Side-chain replacements in a minibinder against a DUF86 protein

A surface that mixes oily and charged groups poses a chemical problem: a binder must cover the nonpolar parts without stripping water from charges it cannot pair. The site on this target, a DUF86 domain-containing protein from Ardenticatenia, was such a surface, with methionine, proline, valine and leucine lying among acidic and basic residues. All structures and binding effects described here were computed, and none was measured in a laboratory.

Target sequence: MTRSYVDFLRDILNAIQDAQSFVKGIDLEDFLANKEKQYAVIRALEIIGEAAAQIPQEVRARYPKPPWREMVGMRNIVIHNYFGVDETVVWRTVQEDLPSLKRAINAMLKDLSKNA

Starting binder sequence: VNVDDLTPEERPQYLRRINGYRARIAELDASGAELAPFARRLVLLKISVTQGTFQRAIDERKAAQ

The 65-residue binder made most of its contacts through its second helix, where Phe38, Leu42 and Leu45 met nonpolar target residues and Arg41 paired with the target's Glu96 and Asp97. The preceding loop and the first helix contributed further contacts. Each variant carried one replacement in the binder and was compared with the working design, the best found up to that point.

E27G left the binder's predicted hold on the target far looser than that of the starting design. Glu27, in the first helix, had only grazed the target's Arg69, yet with glycine the model could not place the binder reliably. So slight a contact hardly explained the loss. Glycine may have weakened the helix, or a longer-range attraction to the arginine may have mattered. Glu27 stayed.

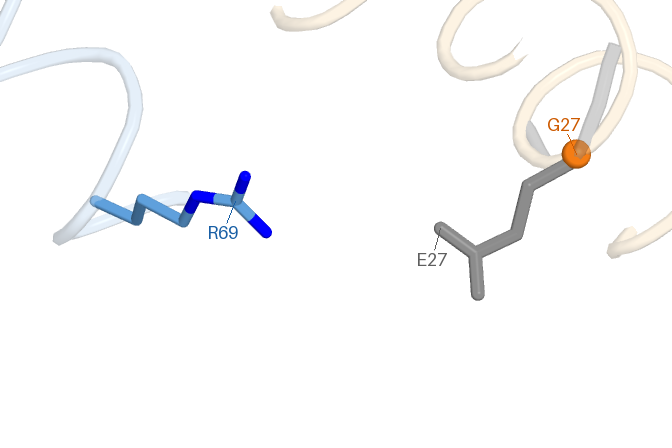
E27G near the target's Arg69, with the old side chain in gray, the new one in orange and target residues in blue. In every panel, a dashed line is a polar contact in that particular model; the text follows the consensus of the predictions, so the two can differ.

Per the model, A39I probably impaired recognition of the target severely. Ala39, in the second helix, had rested against the target's Pro67 and Glu70, and the isoleucine variant had no dependable bound arrangement. An alanine in contact often marks a place where two surfaces approach closely, so the branched side chain probably lacked room. The replacement was discarded.

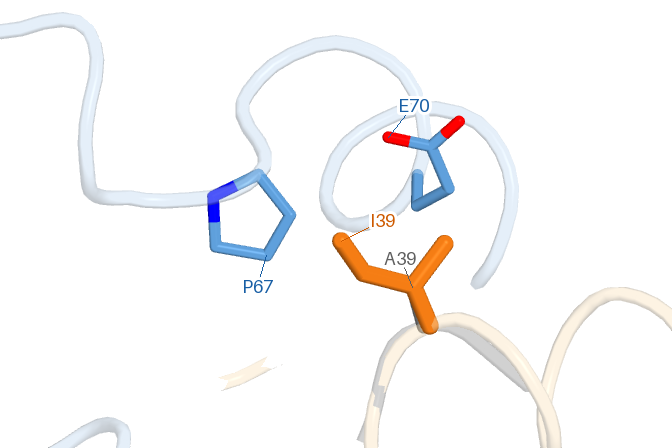
A39I beside the target's Pro67 and Glu70.

K46H was predicted to stabilize the complex. Lys46, in the second helix, had scarcely reached the target's Gly73 and Ile77, whereas histidine lay against Gly73 and hydrogen-bonded to its backbone. Glycine leaves the main chain exposed, and a flat ring plausibly covered it better than a flexible lysine. Elsewhere, the binder's Val49 gained contact with the target's Val85, while its Arg24 stopped packing on Arg69. This variant became the working design.

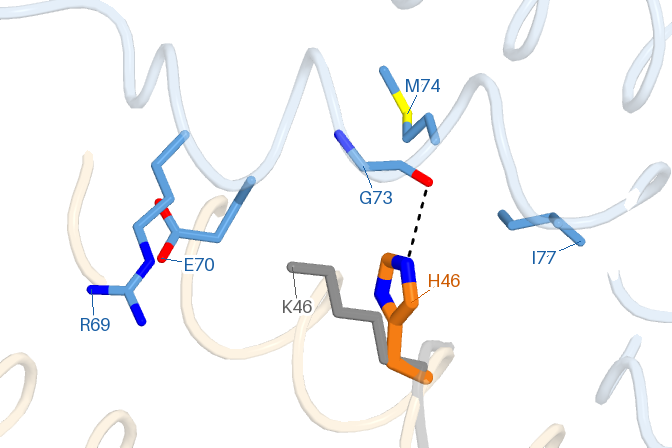
K46H with the target's Arg69, Glu70, Gly73, Met74 and Ile77.

For L42K, computed binding was much lower. Leu42 had sat in the middle of the binding helix against the target's Glu70, Met71 and Met74, and with lysine no credible complex emerged. The nearby glutamate might have seemed a partner for a positive charge, but burying that charge against the methionines probably cost too much. Leucine was retained.

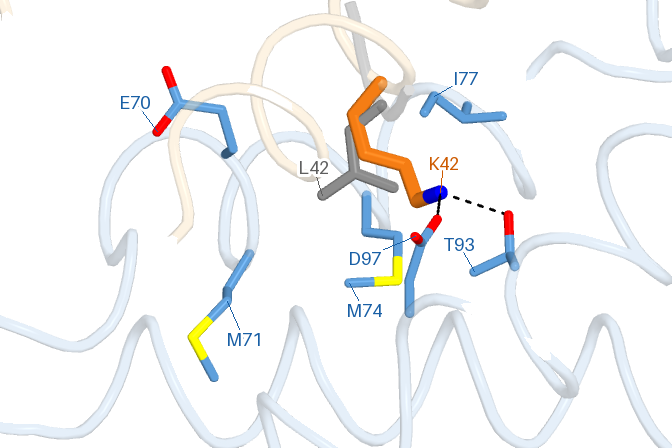
L42K among the target's Glu70, Met71, Met74, Ile77, Thr93 and Asp97.

E34K loosened the modelled hold considerably. Glu34, in the binder's loop, had formed a salt bridge with the target's Lys65, while lysine made no lasting contact with the target. Reversing the charge presumably turned attraction into repulsion. The binder's Arg24 regained its packing on the target's Arg69, but the variant was dropped.

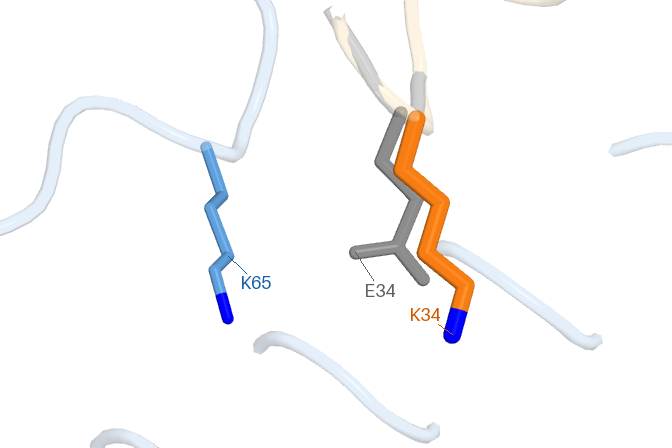
E34K near the target's Lys65.

According to the model, E34N probably impaired recognition. The neutral asparagine only brushed the target's Lys65, and the salt bridge was gone. The penalty was smaller than with lysine, as would be expected from removing an attraction without adding a repulsion. Glu34 remained in the working design.

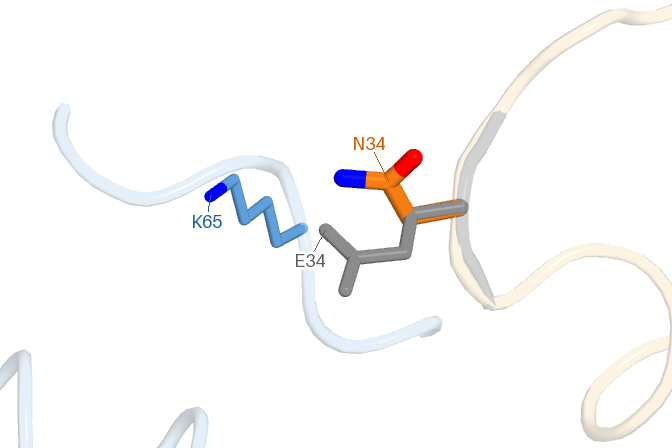
E34N near the target's Lys65.

L35V destabilized the predicted complex greatly. In the working design, the loop residue Leu35 lay against the target's Pro67 and Ser100; with valine, the binder's position became uncertain. Valine is also nonpolar, but it is shorter and branches next to the backbone, so it may have failed to reach this patch. It was not kept.

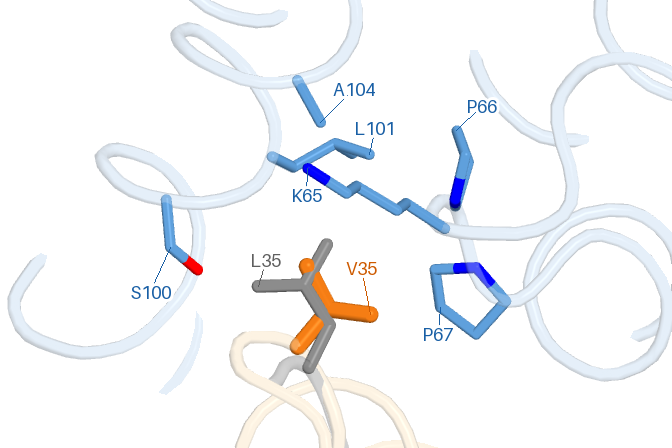
L35V with the target's Lys65, Pro66, Pro67, Ser100, Leu101 and Ala104.

With R24M, predicted binding held about steady. Arg24, in the first helix, had formed a salt bridge with the target's Glu70 while sitting close to the like-charged Arg69. Methionine simply packed against Glu70. Giving up an attraction and a repulsion together may have come out roughly even, and the working design kept its arginine.

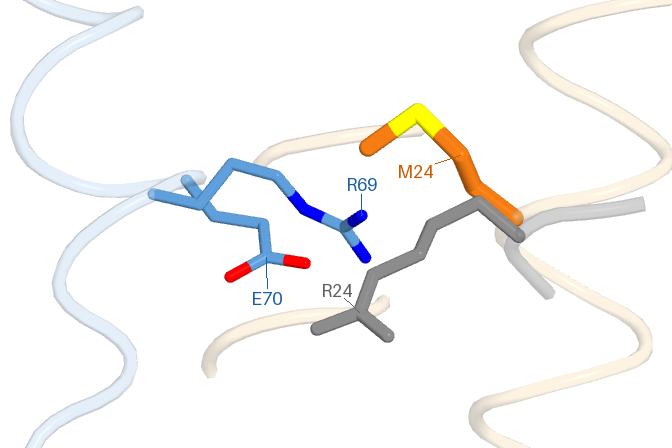
R24M beside the target's Arg69 and Glu70.

H46F tightened the predicted hold relative to the working design. Phenylalanine could not make histidine's hydrogen bond to the target's Gly73, but it covered that residue and extended to Glu70 and Met74. The binder's Val43 also came against Glu70, although its Leu42 lost touch with Met71. Taken together, the variants at position 46 suggested that coverage by a ring mattered more than the hydrogen bond. Phe46 was carried forward.

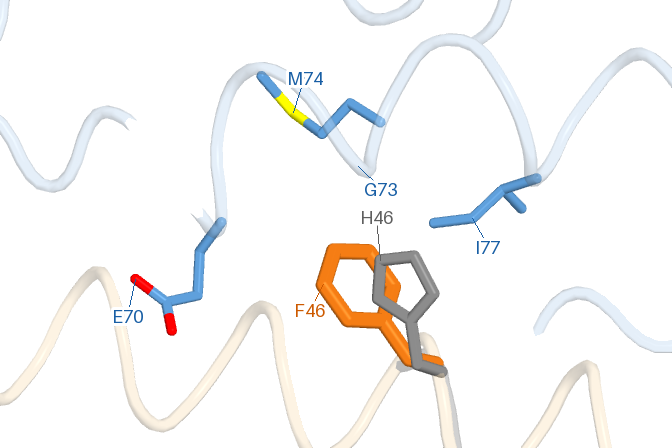
H46F with the target's Glu70, Gly73, Met74 and Ile77.

In the model, L42T probably impaired recognition badly. Threonine touched the target's Glu70 and Met74, just as leucine had, and the binder's Glu34 lost its packing on the target's Lys65. These contacts did not account for so large a drop. Threonine is smaller, more polar and less suited to a helix, and like the lysine variant it pointed to a need for nonpolar bulk here. Leu42 stayed.

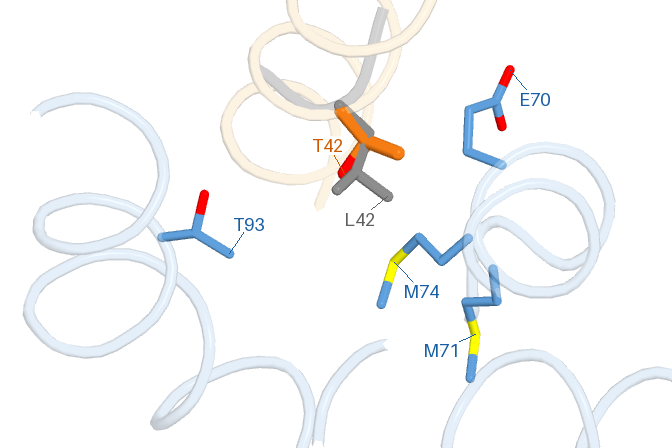
L42T among the target's Glu70, Met71, Met74 and Thr93.

L35I was computed to destabilize the complex. Leucine now contacted the target's Lys65, Pro67 and Ser100, and isoleucine exchanged Ser100 for Pro66. The binder's Val49 gained a backbone hydrogen bond with the target's Gly84, while its Glu34 no longer packed on Lys65. Isoleucine matches leucine in size but branches early like valine, so both shape and reach seemed to count. The replacement was set aside.

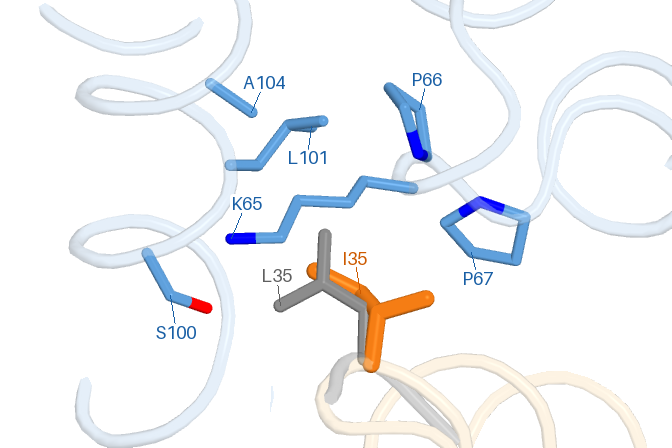
L35I with the target's Lys65, Pro66, Pro67, Ser100, Leu101 and Ala104.

For S48H, modelled binding was essentially level. Ser48, in the second helix, had hydrogen-bonded to the backbone of the target's Gly84, and histidine bonded to that of Phe83 instead. Among other shifts, the binder's Glu34 switched its salt bridge from the target's Lys65 to Arg103, and its Arg56 gained a hydrogen bond to Tyr82. Either polar side chain could apparently find a partner in this target loop. Serine was retained.

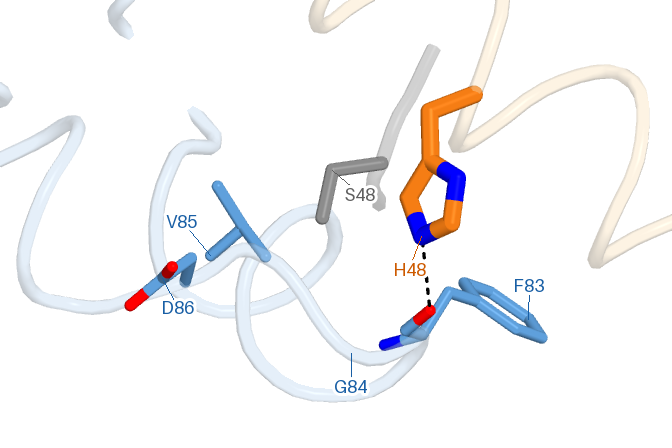
S48H beside the target's Phe83, Gly84, Val85 and Asp86.

E34D left the predicted hold much as it was. The shorter aspartate lost both the packing and the salt bridge with the target's Lys65 and made no persistent contact of its own. Since lysine and asparagine had both done harm, albeit in an earlier working design, negative charge in this area seemed to matter more than a particular ion pair. Glutamate stayed.

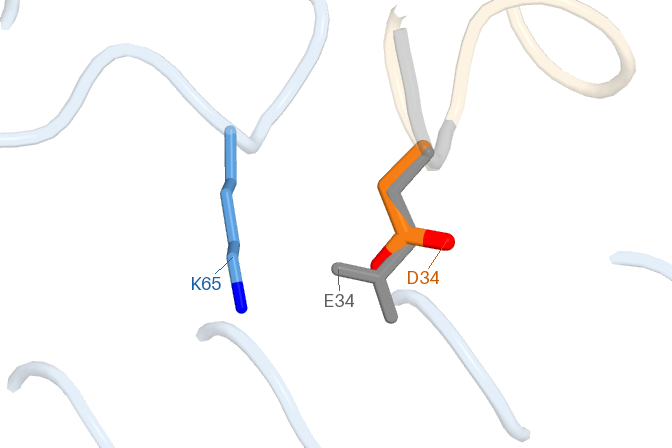
E34D near the target's Lys65.

By the model's estimate, R41H probably enhanced recognition. Arg41, in the second helix, had packed on the target's Val89, Arg92, Thr93 and Asp97 and formed salt bridges with Glu96 and Asp97. Histidine gave up those bridges and the Thr93 contact, kept the remaining packing and hydrogen-bonded to Asp97. The binder's Leu42 regained the target's Met71 and its Leu45 reached Asp86 and Val90, though Glu34 lost its packing on Lys65. The compact ring may have let the helix settle more snugly, outweighing salt bridges that had to compete with water. His41 joined the working design.

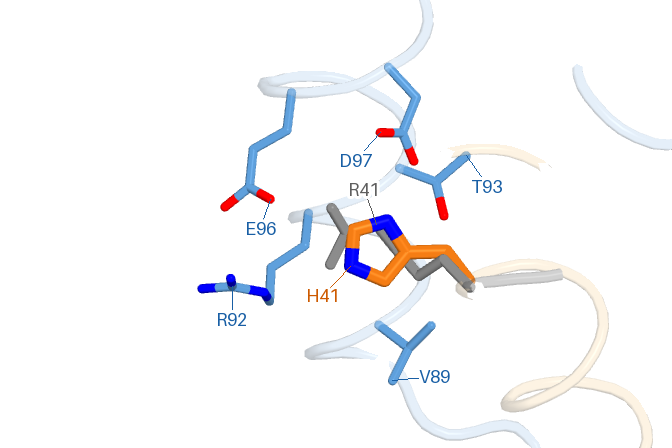
R41H with the target's Val89, Arg92, Thr93, Glu96 and Asp97.

G52A left the computed stability of the complex about unchanged. Gly52, farther along the second helix, had been only marginally in touch with the target's Phe83 and Gly84, and alanine packed against Gly84. There was evidently room for a methyl group, but this small peripheral contact brought no clear benefit, and it was not adopted.

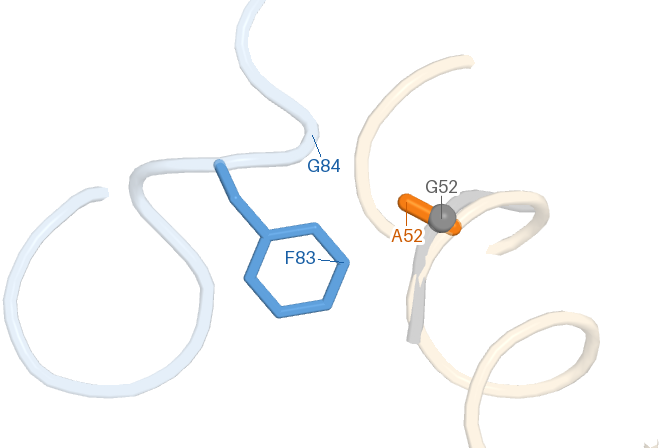
G52A beside the target's Phe83 and Gly84.

For R56E, expected binding was about the same. Arg56, toward the end of the second helix, had leaned on the target's Phe83, whereas glutamate only skimmed Asn81 and Phe83. That even a charge reversal was tolerated suggested that this edge of the interface contributed little. Arginine remained.

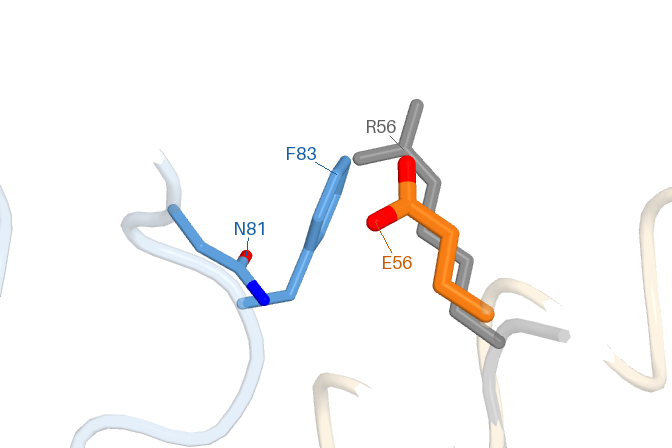
R56E near the target's Asn81 and Phe83.

F38R made the predicted hold far looser. Phe38, early in the second helix, had filled a largely nonpolar pocket lined by the target's Pro67, Met71, Thr93, Asp97, Leu98 and Leu101. Arginine lay against Asp97 and Ser100, forming a salt bridge with Asp97 and a hydrogen bond to the backbone of Glu96. The binder's Leu35, His41 and Leu42 also lost contacts, while its Arg24 and Glu34 regained some packing. The new polar bonds apparently could not repay the emptying of the pocket, and phenylalanine was kept.

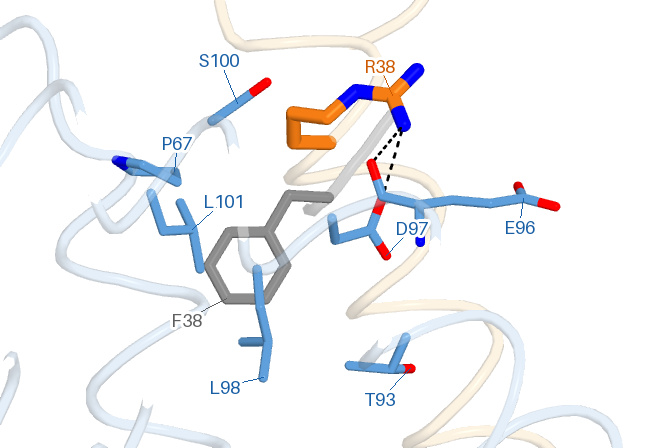
F38R with the target's Pro67, Thr93, Glu96, Asp97, Leu98, Ser100 and Leu101.

The best design overall combined R41H with K46F, the latter reached by way of histidine. It was predicted to bind far better than the starting design, and its interface was modelled with confidence.

Final binder sequence: VNVDDLTPEERPQYLRRINGYRARIAELDASGAELAPFARHLVLLFISVTQGTFQRAIDERKAAQ

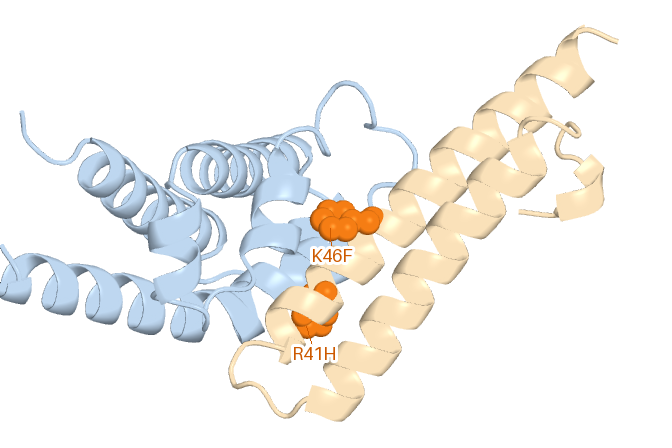
The final complex, with the target in pale blue, the binder in pale orange and the side chains that differ from the start as orange spheres.

Against this target, the predictions favored a well-fitted nonpolar core on the binder: Phe38 in the pocket around the target's Met71, Leu98 and Leu101, Leu42 against its methionines, and Leu35 beside its Pro67, with a small Ala39 where the surfaces approached closely. Around that core they favored rings, with phenylalanine at binder position 46 over the target's Gly73 and histidine at 41 hydrogen-bonded to its Asp97. They also favored an acidic side chain at binder position 34, near the target's Lys65, while positions 24, 48, 52 and 56 tolerated the replacements tried. The changes they argued against were charged or polar side chains at 38 and 42, early branching at 35, bulk at 39, loss of the negative charge at 34 and glycine at 27.